# Binder substitutions against a TetR/AcrR regulator

The target was a TetR/AcrR family transcriptional regulator from Mammaliicoccus sciuri, or possibly one domain of it.

Target sequence: MKRELIIEEAFKMFSENGYYGTSLAILANKVGIKKPSLYNYFTNKDELYEICIKRCMDRGINNLEKINITSSSTKEDIYELSKNYIFDDIKYISFYFQLQSSPKIHENTVIHLNKIKQKIIEEKLASYFNDDKYKNEKIIHLRTFYNGWLARRHFSRNIETLKISLKEFKIDFNYLYEKILFESE

Starting minibinder: DDADRLRRLYNFLFDDLKDLEELIKKGRATKNGRRFFRRTAAIQFEALFRQLRELRRDRRRRR

Folding the sequences together gives this model.
């Protein structure tokens, strides 16, 4: 119970403020304990950060795996996959984006988990495009689109409402799909 | 070490864009794909510049 409360609060703080903007003294205060008592649950800030990384990635992987994609899937299925990837709870999206500039000590963990997540996305998109002549370039377009929207979700988190962001996302997705991916009928 | 962090973010945002640029050079990109490349590059640079501001805030917070 207490360990989980500490991890959840740390995750929120890492998501909002990043690694360097997260103080263990402030964390302890927020969960109602003294700072030395935190070390009953983990060795240091880096261990806690690694726990949060795994939680973030496991959630992201689970969200992607919920949507089965085949060559019979529709535009709406690809939109839902894209939306589930980008429009999860903002603290998870923001944490994931900030991981891409995490401290050096965490670099190998982030690289490894990025590869796993990207492989899942690529396999789903490869199944969708199947024998499409331009499969590889269509996958690159979608990946590039996703990375841009991850950044936008993070930097707009305190400025844009969810409603506005989803409206803009759908407009951008429709443009990508209809004008870039399938421009030749 | 902020430079290393920024370099890794750059790679995350631009590695795919570099792949798309190569497809364009080889004539494998669609007509609208070339236009999309320019728009996407602008978005990715904006994201990078915004992250630089966040790293500067992180440095001030650490003080």

All structures, and all verdicts on whether a substitution helped or hurt binding, came from computation rather than measurement.

## Contacts along the two binder helices

The first variant carried L9D, in the binder's first helix, where Leu9 packed against target Phe97 and shared a backbone hydrogen bond with Gln100. It ranked far below the starting design, which remained the baseline. No reliable bound structure emerged, probably because burying a carboxylate beside an aromatic ring is costly.

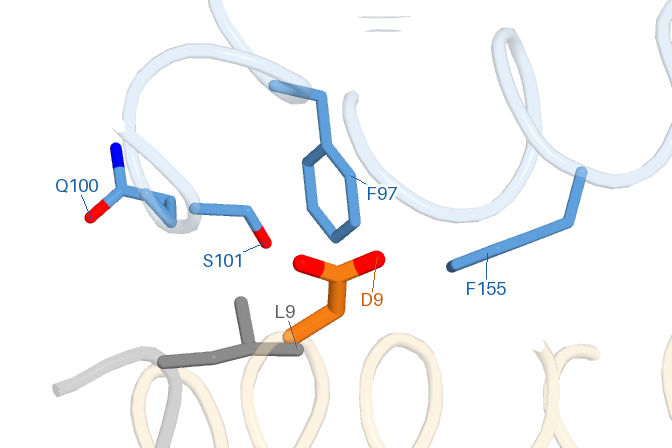
L9D near target Phe97 and Gln100, with the old side chain gray, the new one orange and target residues blue. Dashes in these pictures mark polar contacts in a single prediction; the discussion ignores those that don't recur across predictions.

Farther along that helix, L23I altered a leucine resting on target Glu137. Predicted affinity increased, and this variant became the baseline. Ile23 kept the contact, while binder Leu20 gained packing against target Ile140. Branching closer to the backbone may have improved the local fit.

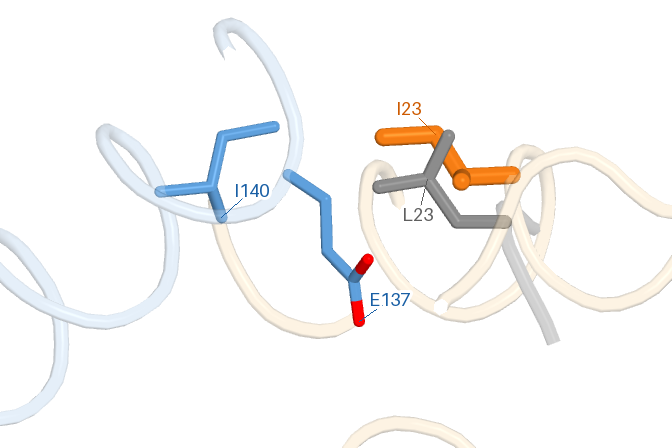
L23I beside target Glu137 and Ile140.

In the second helix, R50L replaced an arginine lying against target Phe155. The calculation disfavored it. Leu50 still met the ring, but binder Thr30 lost its contacts with target Glu137 as others formed elsewhere. Arginine's long, charged side chain may suit this aromatic neighbor better than a purely nonpolar one.

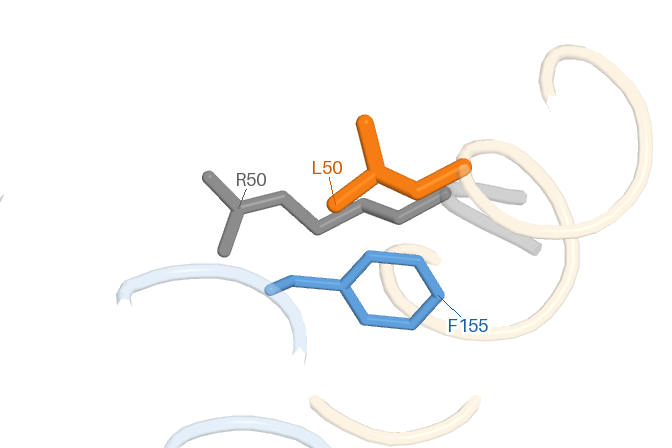
R50L beside target Phe155.

D19L changed a first-helix aspartate that only grazed target Ile140 and Arg143. Predicted binding was essentially unchanged, so Asp19 stayed. Leucine did pack against Ile140, but this extra nonpolar contact apparently added little.

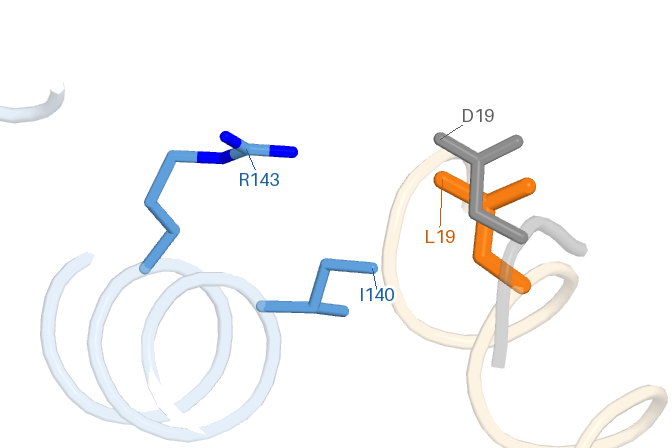
D19L near target Ile140 and Arg143.

Q44F replaced a second-helix glutamine that packed on target Thr144. The variant ranked much higher and became the baseline. Phe44 covered Thr144, Asn147 and Gly148, while binder Asn32 gained a hydrogen bond to target Tyr175 and Phe36 reached His141. Glycine leaves room on a helix surface, and the ring probably filled that space.

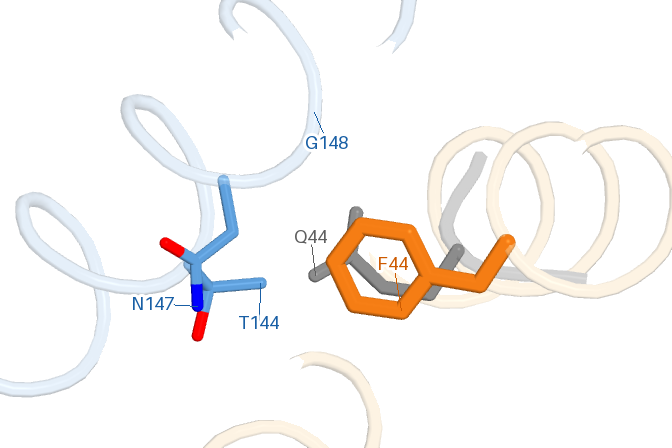
Q44F against target Thr144, Asn147 and Gly148.

The next variant combined D19S, I23V and A47S. Binder Asp19 and Ile23 lay against target Ile140 and Glu137, respectively, and Ala47 brushed Phe97, Ala151 and Phe155. Predicted affinity decreased sharply. Ser19 and Val23 kept their partners and Ser47 packed on Phe155, yet binder Asp4, Arg5 and Arg8 lost contacts with target Lys104 or Ser102. The first helix may have shifted, though no single substitution could be blamed.

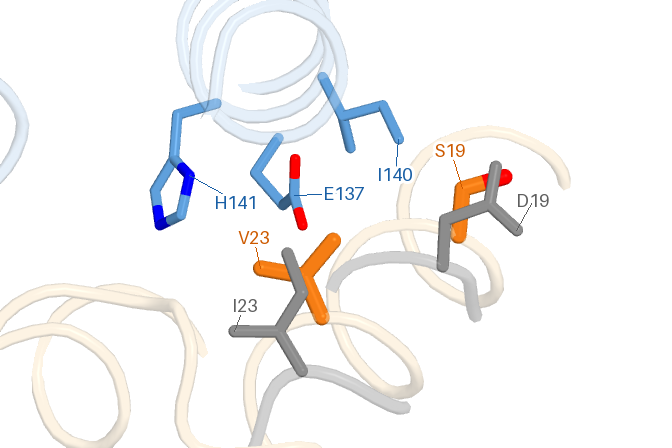
I23V and D19S near target Glu137, Ile140 and His141.

## Around target Ser101 and its neighbors

Q51N shortened a second-helix glutamine that both packed against and hydrogen-bonded to target Ser101. This variant ranked far lower, and its placement on the target was uncertain. Asparagine retains the amide but is one carbon shorter, suggesting that reach mattered here.

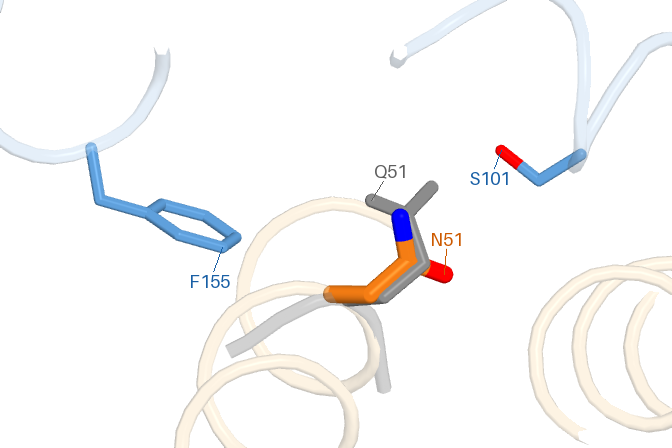
Q51N near target Ser101 and Phe155.

D4E, L13F and R39S were tested together. Binder Asp4 formed a salt bridge with target Lys104 while lying near the like-charged Glu107, Leu13 skimmed Phe97 and Asn147, and Arg39 paired with Asp172. Predicted binding was much weaker. Both salt bridges disappeared, Glu4 remained near Glu107, and Phe13 made only marginal contact. Binder Arg5 and Arg8 also lost hydrogen bonds to target Ser101 and Ser102. These polar losses plausibly outweighed new packing elsewhere.

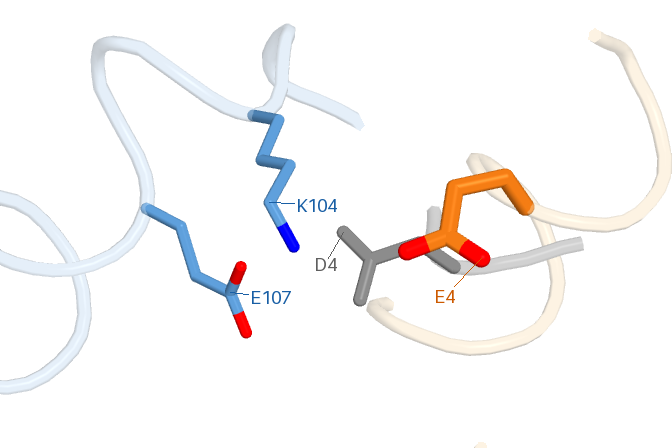
D4E near target Lys104 and Glu107.

Another variant brought G33Q, I43E and Q51F into the second helix. Gly33 and Ile43 had scarcely reached target Ile180 and Gly148, respectively, whereas Gln51 was hydrogen-bonded to Ser101. The calculation favored this combination, and all three substitutions entered the baseline.

Gln33 packed against target His141 and Ile180 and hydrogen-bonded to the latter's backbone. Glu43 had no lasting partner, and Phe51 packed on Ser101 without the hydrogen bond. Binder Asp1 and Glu54 gained hydrogen bonds to target Tyr20 and His154. Credit could not be divided, but position 51 evidently did not require an amide.

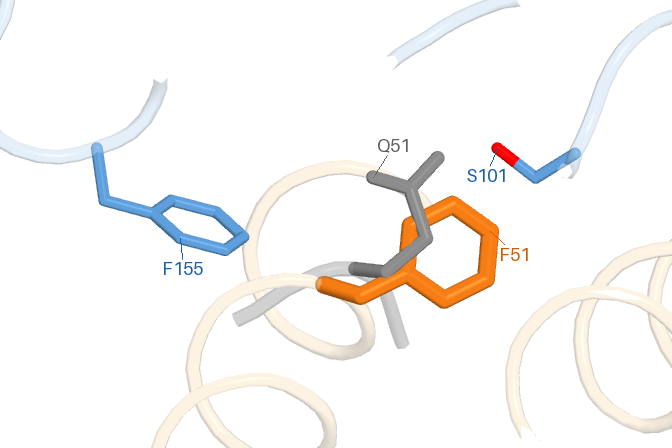
Q51F near target Ser101 and Phe155.

R5Q, R7E and R60E removed three positive charges from the binder. Arg5 packed on target Tyr20, Ser101 and Ser102 and hydrogen-bonded to the Ser101 backbone; the other two arginines had no persistent contacts. Predicted affinity fell steeply. Gln5 kept all but the Ser102 contact, the glutamates found no partners, and binder Arg8 lost a hydrogen bond to Ser102. A looser hold on this target loop or the more negative charge could have been responsible.

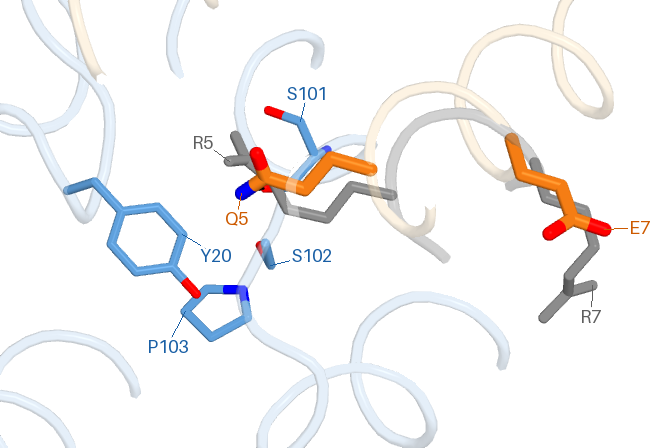
R5Q and R7E near target Tyr20, Ser101, Ser102 and Pro103.

## The target helix bearing Thr144

T40A trimmed a second-helix threonine that packed against target Thr144. The ranking hardly moved, and Thr40 was retained. Ala40 made only a glancing contact, so the threonine's packing seemed dispensable, perhaps because binder Phe44 also covered Thr144.

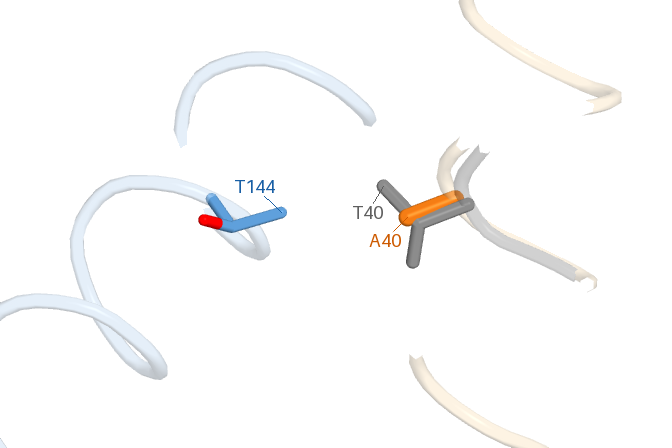
T40A beside target Thr144.

One helical turn away, F44S removed the ring lying across target Thr144, Asn147 and Gly148. The calculation strongly disfavored it. Ser44 made no sustained contact, and new interactions from the binder's first helix did not compensate. Together with Q44F, this suggested a need for a large, nonpolar surface here.

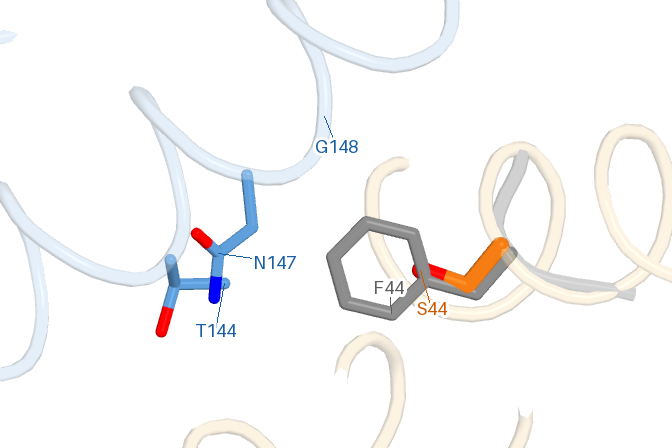
F44S near target Thr144, Asn147 and Gly148.

## The target's loop, helical face and Tyr20 patch

R5F replaced the binder arginine that contacted target Tyr20, Ser101 and Ser102. It ranked far below the baseline and gave no dependable bound arrangement. A rigid phenyl ring cannot donate a hydrogen bond to the Ser101 backbone, and it may also have fitted the loop poorly.

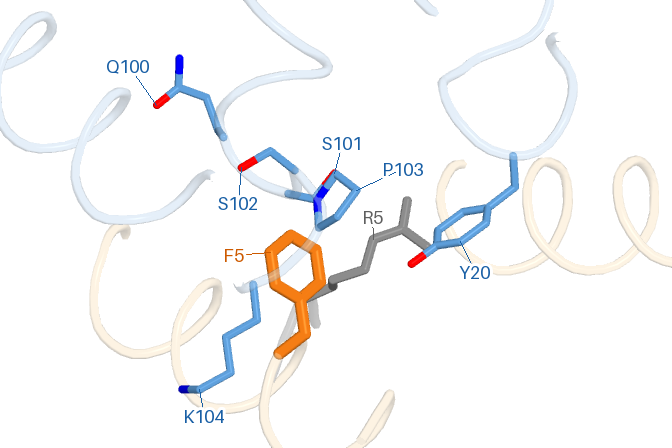
R5F laid onto the baseline's pose, near target Tyr20, Ser101 and Ser102.

D4S, F44S and R50K were then combined, altering binder residues that met target Lys104, the Thr144 patch and Phe155, respectively. Predicted binding was far weaker. Neither serine held a contact, although Lys50 still packed on Phe155. Because F44S alone had caused a large drop, it could account for the result, leaving the other two effects unresolved.

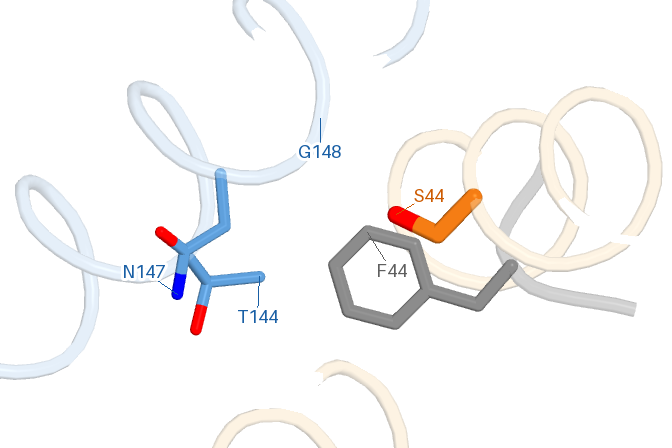
F44S from the combined variant, near target Thr144, Asn147 and Gly148.

F12H, Q33L and R62D spanned both binder helices. Phe12 packed on target Phe97, Gln100 and Asn147, with a backbone hydrogen bond to Asn147; Gln33 engaged His141 and Ile180; and Arg62 rested on Tyr20. Predicted affinity decreased greatly, and the complex could not be modelled with confidence. A more polar ring at 12, a lost hydrogen bond donor at 33 and charge reversal at 62 were all possible causes.

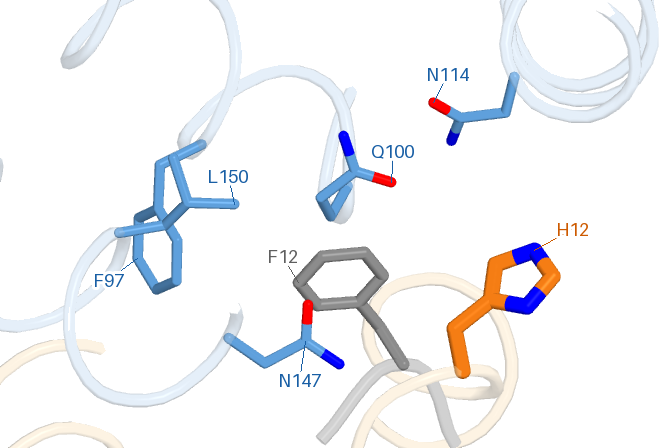
F12H laid onto the baseline's pose, near target Phe97, Gln100 and Asn147.

Near the binder's C terminus, R61A removed an arginine that hydrogen-bonded to the backbone of target Asn17 and packed on Gly21. The variant ranked about level with the baseline, which kept Arg61. Ala61 settled against target Tyr20 instead, suggesting that the original contacts were replaceable.

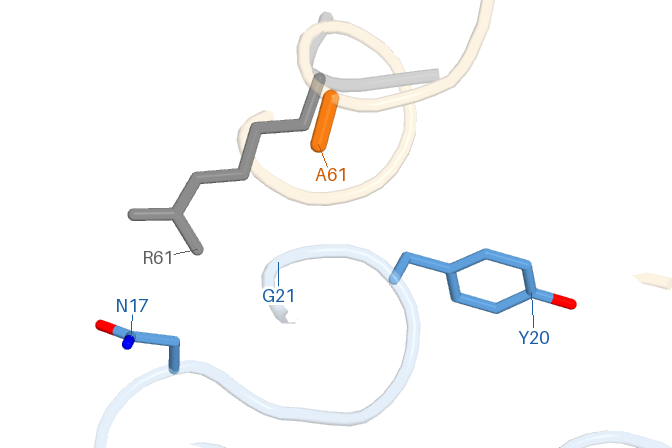
R61A near target Asn17, Tyr20 and Gly21.

## What the predictions favor

The best design carried L23I, G33Q, I43E, Q44F and Q51F. It ranked far above the starting binder, and its interface was predicted with confidence.

Final sequence: DDADRLRRLYNFLFDDLKDLEEIIKKGRATKNQRRFFRRTAAEFFEALFRFLRELRRDRRRRR

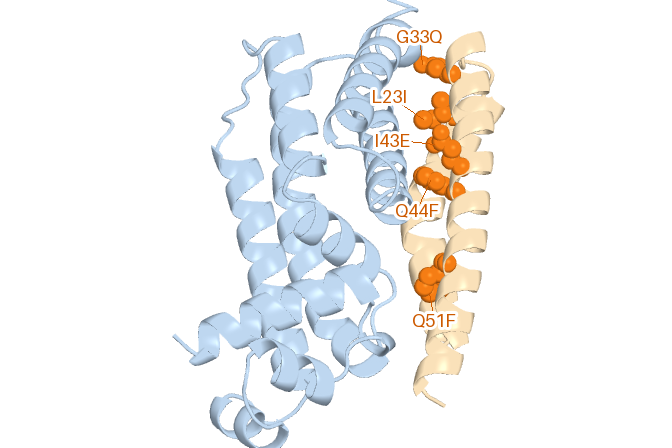
The final complex, with the target pale blue, the binder pale orange and side chains differing from the start as orange spheres.

The predictions most clearly favor an aromatic ring at binder position 44, covering target Thr144, Asn147 and Gly148, and nonpolar Leu9 against Phe97. They favor Arg5 at the target's Ser101 loop, isoleucine over leucine at 23 beside Glu137, and arginine over leucine at 50 beside Phe155. Position 51 appears to need enough reach to meet Ser101, as glutamine and phenylalanine had.

Binder Phe12, Gln33 and Phe36 also carried the modelled interface, though none was tested alone. Positions 19, 40 and 61 each tolerated a single substitution.

The calculations argue against aspartate at binder position 9, phenylalanine at 5, asparagine at 51 and serine at 44. They also suggest preserving the hydrogen bond from binder Arg8 to target Ser102, whose loss accompanied several large drops in predicted affinity.